The starting design is a nanobody modelled against a prealbumin-like fold domain-containing protein from Eubacteriales. The structures and binding effects described here all come from computation, not experiment.

Target: MKRIQKILITCLMIMICLSQPAYASKAKKGSLTTTYPCAGIEVQLYHVANEGKNSKFILEDRFSQYPIGLTNKTKDEWAGQAKALETYIHRDNVEADYTKQTDSSGKVSFEQLPRGLYLVTAKVHEEDGYIYTSMPYFITIPGKTVNGKRQYNVTTKA

Starting nanobody: QVQLQESGGGLVQPGGSLTLSCAASGYTFSLYAMGWFRQAPGKENEGVAAIRASNGSTTYADSVKGRFTISRDNAKDTVYLRMNSLKPEDTAIYYCASLRNYDDWEDNAYYWGQGTQVTVSS

Co-folded model of the target and the binder:
Amino acid sequence: MKRIQKILITCLMIMICLSQPAYASKAKKGSLTTTYPCAGIEVQLYHVANEGKNSKFILEDRFSQYPIGLTNKTKDEWAGQAKALETYIHRDNVEADYTKQTDSSGKVSFEQLPRGLYLVTAKVHEEDGYIYTSMPYFITIPGKTVNGKRQYNVTTKA
Amino acid sequence: QVQLQESGGGLVQPGGSLTLSCAASGYTFSLYAMGWFRQAPGKENEGVAAIRASNGSTTYADSVKGRFTISRDNAKDTVYLRMNSLKPEDTAIYYCASLRNYDDWEDNAYYWGQGTQVTVSS
């Protein structure tokens, strides 16, 4: 009987075609370009929070049960929150929203990013006897204001 | 590998009832809000019901309020949609999804199920 095989193939084709409902958001999207020490470093982005009114962040539900704070942080406190969140993500095998590798110049770019707070992480990378590690960090899309305008094309160095 | 598998669809007469199930695997189900969406022929996909992971808060489309009930069982990694008082306009392919937020329908899913057909006809 070929019906079960046809249904399975059809379901996979339908899921592929229908797995992404039409994106109806009219909100402007941004980009992140970031630089690491070498090529082939696997970099992950997690969309952690939506930006609500008055620049308040509202955690996505999958992160809402973690004991992390998103307000009134110093630079060092933000770094601590980023590391804590990375630890929870690894413990619970949370999938990244985006994953790319750095190019020959150590750069990676993520395009068409919805607005919000992102966690940027990189996997431990081994090459020619060296071990490369990077601390996780937060960024926002859009980023800081420059000349009266918030920057939708964000550039960072890990 | 993440998998969402719907079941419980079928043919039912107007005024009848069905319960849909969605079994999840390959990820930490208890972290995620879950939802049901539907797509009728020639129409856009629309949200039907959603349930929050942390406290079980629910939201429903106006067209199904009072008739449909979403629930979840984190011990079985399963979400349910109990559908009562079914109408011909409820005819659609129903999909479960893992959601970013339980109260937002647009651009909101991490993972989608395969779909199950519900047909309400005399």

Numbering runs sequentially along each chain. The nanobody gathers around the target's helical residues D61 and R62. Binder R52 in CDR2 forms a salt bridge with D61, while R100 in CDR3 forms salt bridges with target E60 and D97. CDR1 lies against target R62, Y66 and D92, and binder Y111 hydrogen-bonds to target E95. Each substitution below is in the binder, and the contact partners belong to the target.

Trial 1 makes L31→R and Y102→S. L31 in CDR1 rests against R62, Y66 and D92, and Y102 in CDR3 makes a backbone hydrogen bond to D61. The variant is predicted to bind far worse, with no reliable pose. Arginine may be repelled by target R62, though serine could also be responsible.

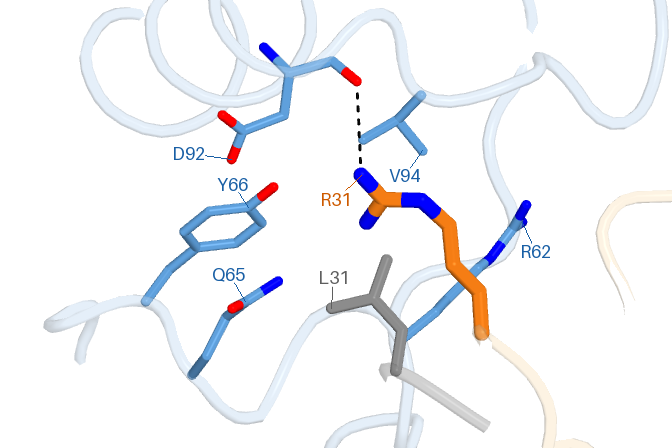
L31→R near target R62, Y66 and D92, with the old side chain gray, the new one orange and target residues blue. Dashes in these pictures mark polar contacts in a single prediction; the text counts only contacts that most of the models share.

Trial 2 pairs D103→L with Y110→R in CDR3. D103 has no steady partner, while Y110 hydrogen-bonds to E60 and R62 and packs against the latter. The modelled interaction gets much weaker, and the placement becomes uncertain. Positive charge beside R62 is again a suspect.

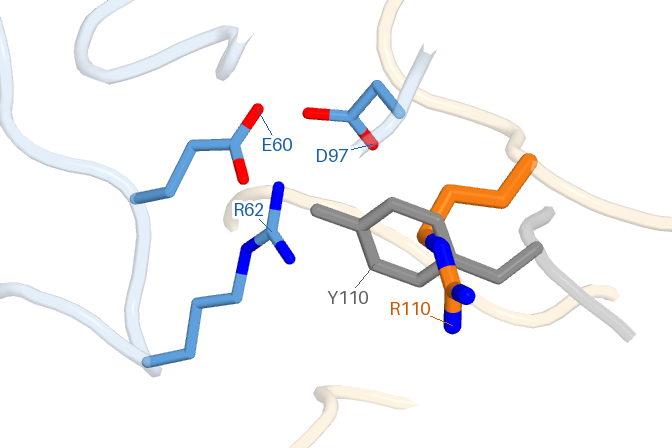
Y110→R with target E60, R62 and D97.

Trial 3 tries R100→Y and E106→G. Besides its salt bridges, R100 shares a backbone hydrogen bond with D61, whereas E106 has no lasting contact. The pair is predicted to destabilize the complex greatly, leaving no clear binding mode. Neutral tyrosine cannot form those salt bridges, which probably matters.

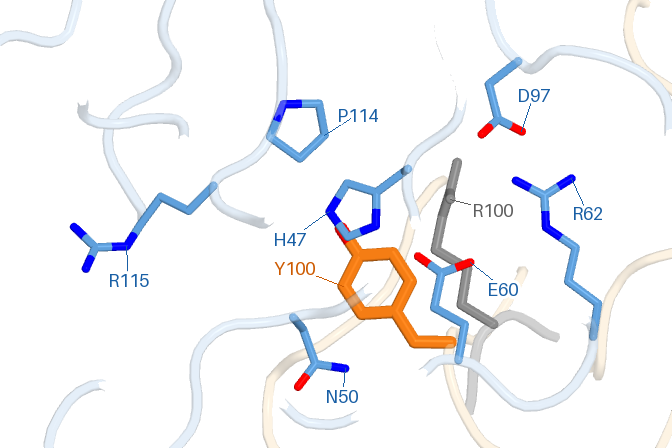
R100→Y among target residues including E60, R62 and D97.

Trial 4 combines L31→I, at the patch of R62, Y66 and D92, with Y110→L, at the tyrosine bonded to E60 and R62. This variant is predicted to bind better and becomes the best design so far. The pose shifts, with I31 only grazing its surroundings and L110 packing on R62. Binder T28 gains packing on D92, and N101 a hydrogen bond to the backbone of D61. These gains may outweigh the tyrosine's lost bonds, but neither substitution can be credited alone.

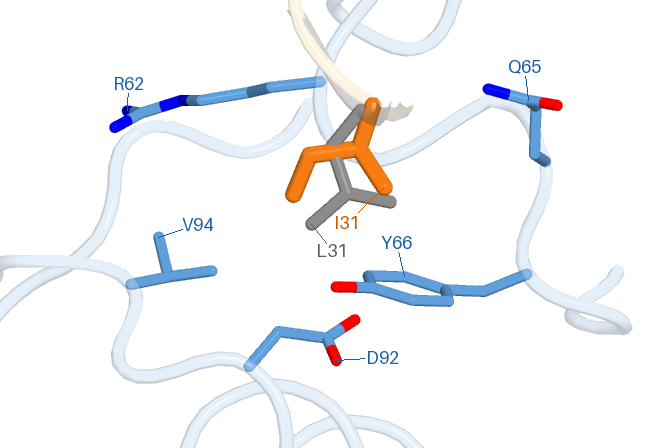
L31→I near target R62, Y66 and D92, with the old binder laid onto the new pose.

Trial 5 adds R100→L and N101→A, replacing the partner of E60 and D97 and its neighbor, newly bonded to D61. Predicted binding is far worse, and no dependable pose emerges. Two nonpolar side chains probably suit this acidic surface poorly.

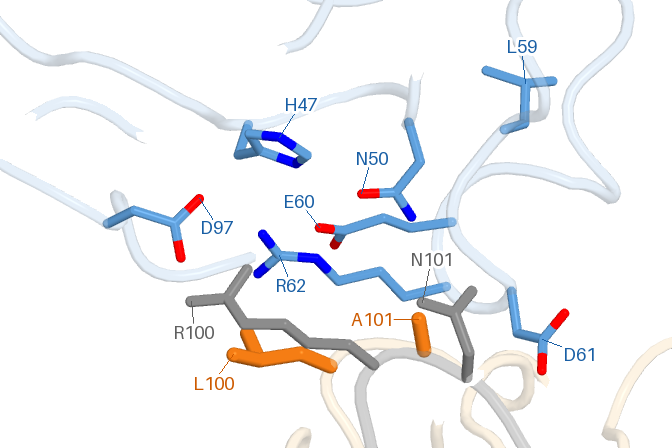
R100→L and N101→A near target E60, D61 and D97, with the variant laid onto the earlier pose.

Trial 6 makes I31→L and D107→E. I31 brushes the patch around Y66, and D107 in CDR3 just reaches K6. The modelled interaction weakens sharply, and the binder has no trustworthy placement. Such light contacts do not explain so large an effect from conservative changes.

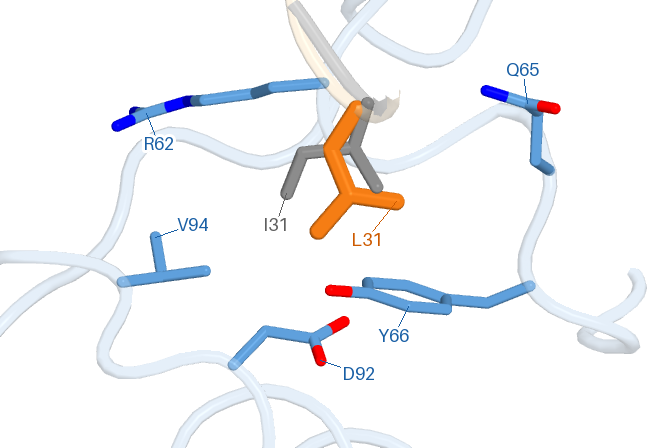
I31→L near target R62, Y66 and D92, with the variant laid onto the earlier pose.

Trial 7 tries S54→G and D107→P. S54 in CDR2 packs on Q65, and D107 has only its faint contact with K6. Together they are predicted to stabilize the complex, so both join I31 and L110 in the best design so far. In the shifted pose, G54 skims Q65 and P107 has no steady partner. Loop shape may be the reason, since glycine permits unusual backbone angles and proline restricts them.

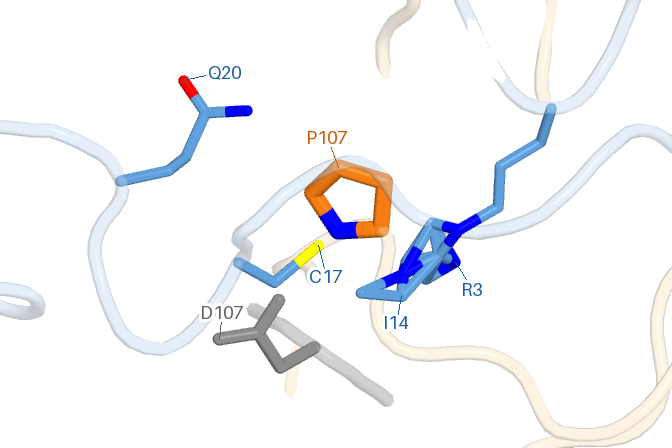
D107→P with target R3, I14, C17 and Q20, with the old binder laid onto the new pose.

Trial 8 brings T28→A and L110→T. T28 in CDR1 packs on D92 and hydrogen-bonds to its backbone, while L110 leans on R62. The result is predicted to bind much worse, without a convincing pose. Both side chains shrink and alanine lacks a hydroxyl, so either contact could suffer.

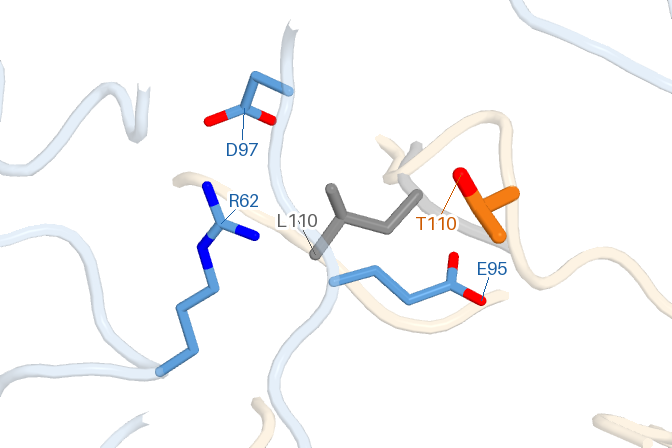
L110→T near target R62, E95 and D97, with the variant laid onto the earlier pose.

Trial 9 changes CDR1 with S30→G and A33→I. S30 makes a backbone hydrogen bond to Q65, and A33 sits against D61. The modelled interaction is much weaker and its geometry unresolved. Isoleucine may crowd D61, or glycine may loosen the loop.

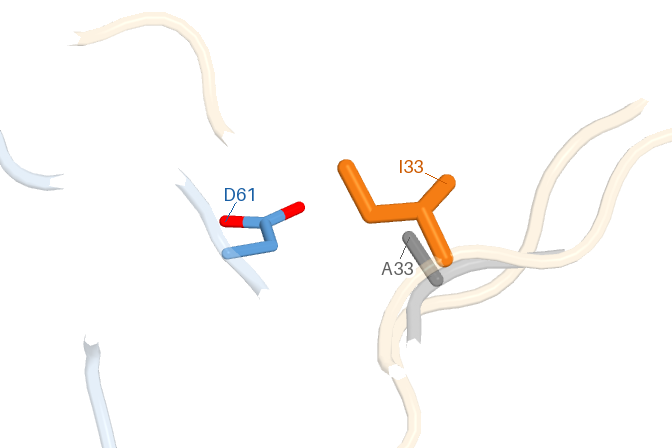
A33→I beside target D61, with the variant laid onto the earlier pose.

Trial 10 makes R52→Y and P107→G. R52 packs on D61 as well as pairing with its charge, and P107 has no regular contact. A large destabilization is predicted. Y52 still packs on D61 and hydrogen-bonds to S64, but the salt bridge is gone, and G107 finds no partner. As the pose moves, N101 trades its bond to the D61 backbone for others with N50, L59 and D61, while T28 loses its packing and S30 its bond. The new hydrogen bonds apparently cannot cover these losses.

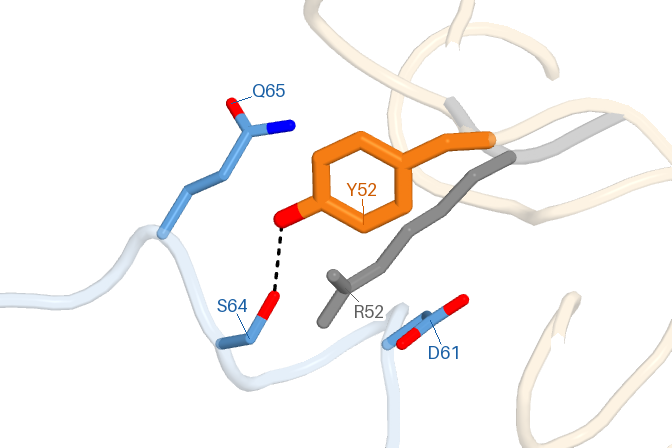
R52→Y with target D61, S64 and Q65.

Trial 11 pairs T28→V with Y102→L, at residues hydrogen-bonded to D92 and D61 respectively. Binding is predicted to be far worse. V28 keeps the packing but not the bond, as expected when a methyl replaces a hydroxyl. L102 hardly reaches D61, and N101 loses its bond in the shifted pose. Three missing hydrogen bonds plausibly account for the drop.

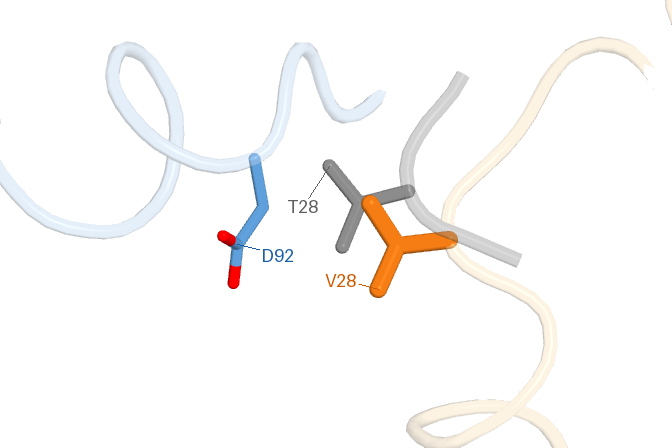
T28→V beside target D92.

Trial 12 tries E106→I and A109→Q, at CDR3 positions with no persistent contact. The modelled interaction gets far weaker, and no pose is well supported. The contacts offer no explanation, though the loop's conformation might change.

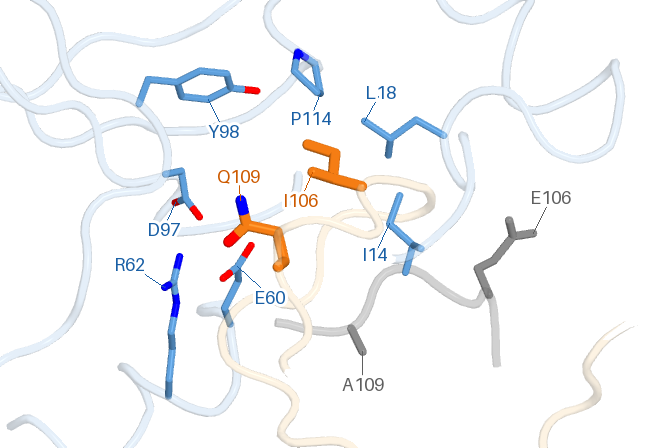
E106→I and A109→Q with target residues including E60, R62 and D97, with the variant laid onto the earlier pose.

Trial 13 makes T28→E and R100→K, replacing the partner of D92 and that of E60 and D97. These are predicted to destabilize the complex severely, and the placement is unreliable. Glutamate may repel D92, and lysine, though positive, may bridge two carboxylates less well than arginine.

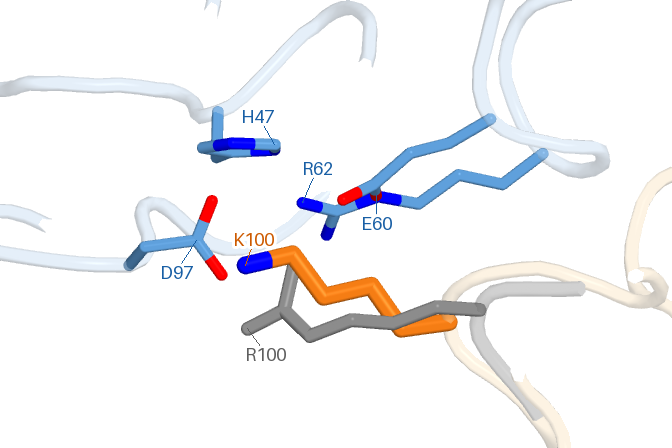
R100→K near target E60, R62 and D97, with the variant laid onto the earlier pose.

Trial 14 combines I31→R and P107→D. I31 lightly touches R62 and nearby residues, while P107 has no steady contact. The variant is predicted to bind far worse and lacks a credible pose. As in trial 1, arginine may be repelled by R62, and removing proline could add to the cost.

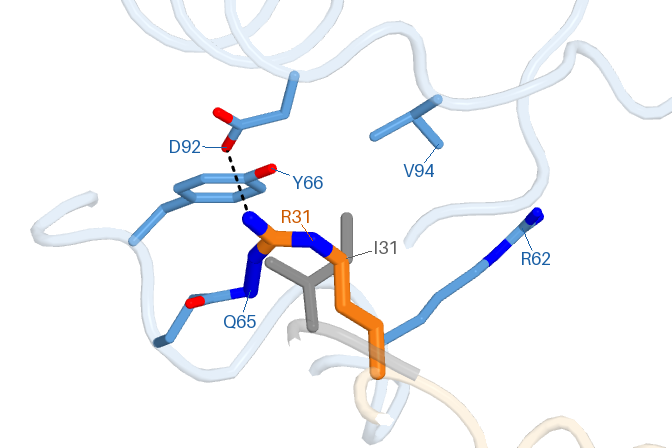
I31→R near target R62, Y66 and D92.

Trial 15 restores two starting residues with I31→L and G54→S, where I31 grazes the Y66 patch and G54 grazes Q65. The modelled interaction gets weaker. L31 packs on Y66 and D92, and S54 on Q65, but the pose shifts, costing T28 its packing on D92 and R52 its packing on D61. Closer contact here may come at the expense of more useful contacts nearby.

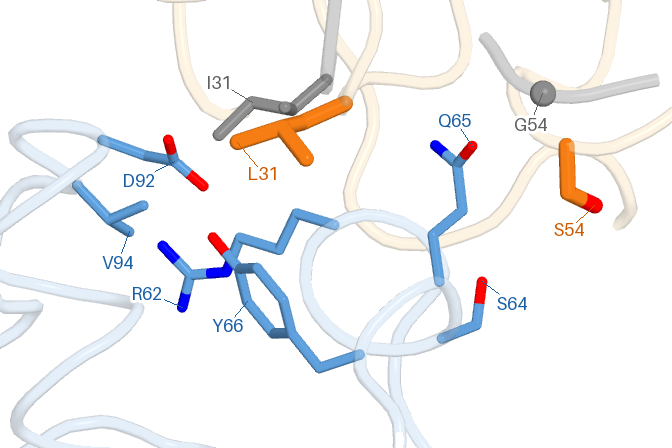
I31→L and G54→S with target residues including Q65, Y66 and D92.

Trial 16 tries I31→F and E106→S, replacing a light contact near Y66 and a residue without a steady partner. Much worse binding is predicted, with no settled pose. The aromatic ring may be too bulky, although the serine's share is unknown.

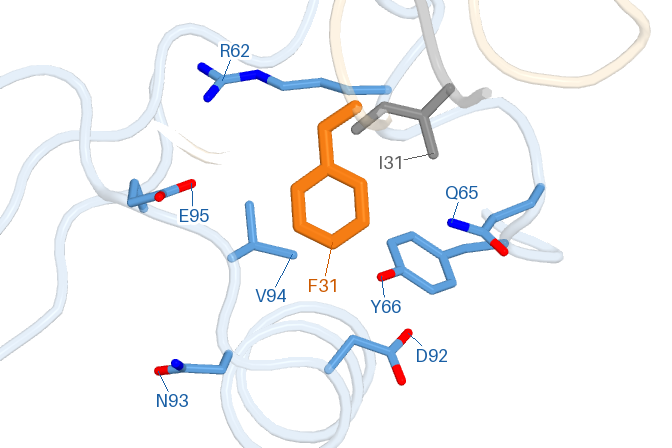
I31→F among target residues including R62, Y66 and D92.

Trial 17 makes N101→S and Y102→R, at two CDR3 residues hydrogen-bonded to D61. The complex is predicted to be far less stable, and its arrangement is uncertain. Serine may be too short to keep asparagine's bond, and arginine evidently brings no net rescue despite the acidic surroundings.

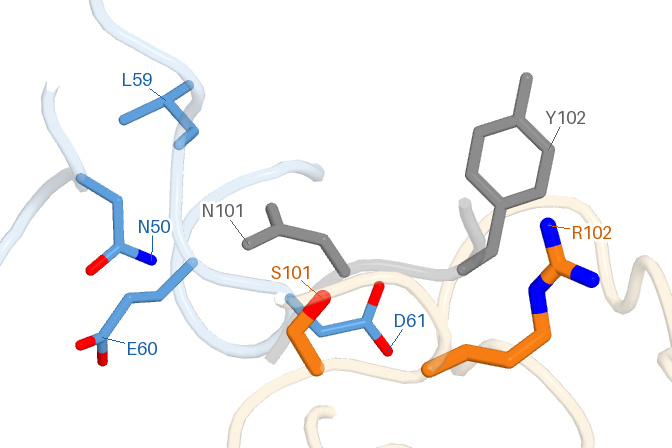
N101→S and Y102→R with target N50, L59, E60 and D61.

The best design overall comes from trial 7 and carries L31→I, S54→G, D107→P and Y110→L. It is predicted to bind better than the starting nanobody, and its modelled interface is confident.

Final design: QVQLQESGGGLVQPGGSLTLSCAASGYTFSIYAMGWFRQAPGKENEGVAAIRAGNGSTTYADSVKGRFTISRDNAKDTVYLRMNSLKPEDTAIYYCASLRNYDDWEPNALYWGQGTQVTVSS

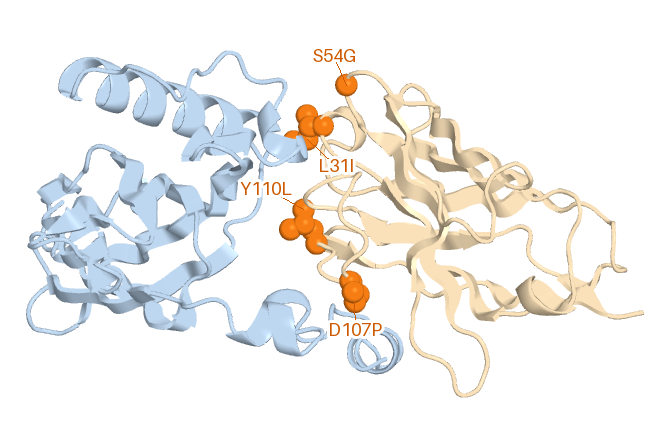
The whole final complex, with the target pale blue, the binder pale orange and side chains that differ from the start as orange spheres.

Because substitutions came in pairs, single-position preferences remain inferences. The predictions favor binder arginines at 52 and 100 for the target's acidic D61, E60 and D97, with N101 and Y102 hydrogen-bonding to D61 and a small A33 against it. They favor threonine at 28 for target D92, and uncharged packing on target R62 from Y32 and L110. Binder S30 and Y111 supply hydrogen bonds to Q65 and E95, while framework Y95 packs on target I4, and W112 on I7 and L12.

The predictions also favor lightly touching I31 and G54, together with P107. They argue against positive charge at 31 or 110, extra bulk at 31 or 33, negative charge at 28, and giving up the polar contacts around target D61. Even CDR3 positions without steady contacts should not be assumed free to change.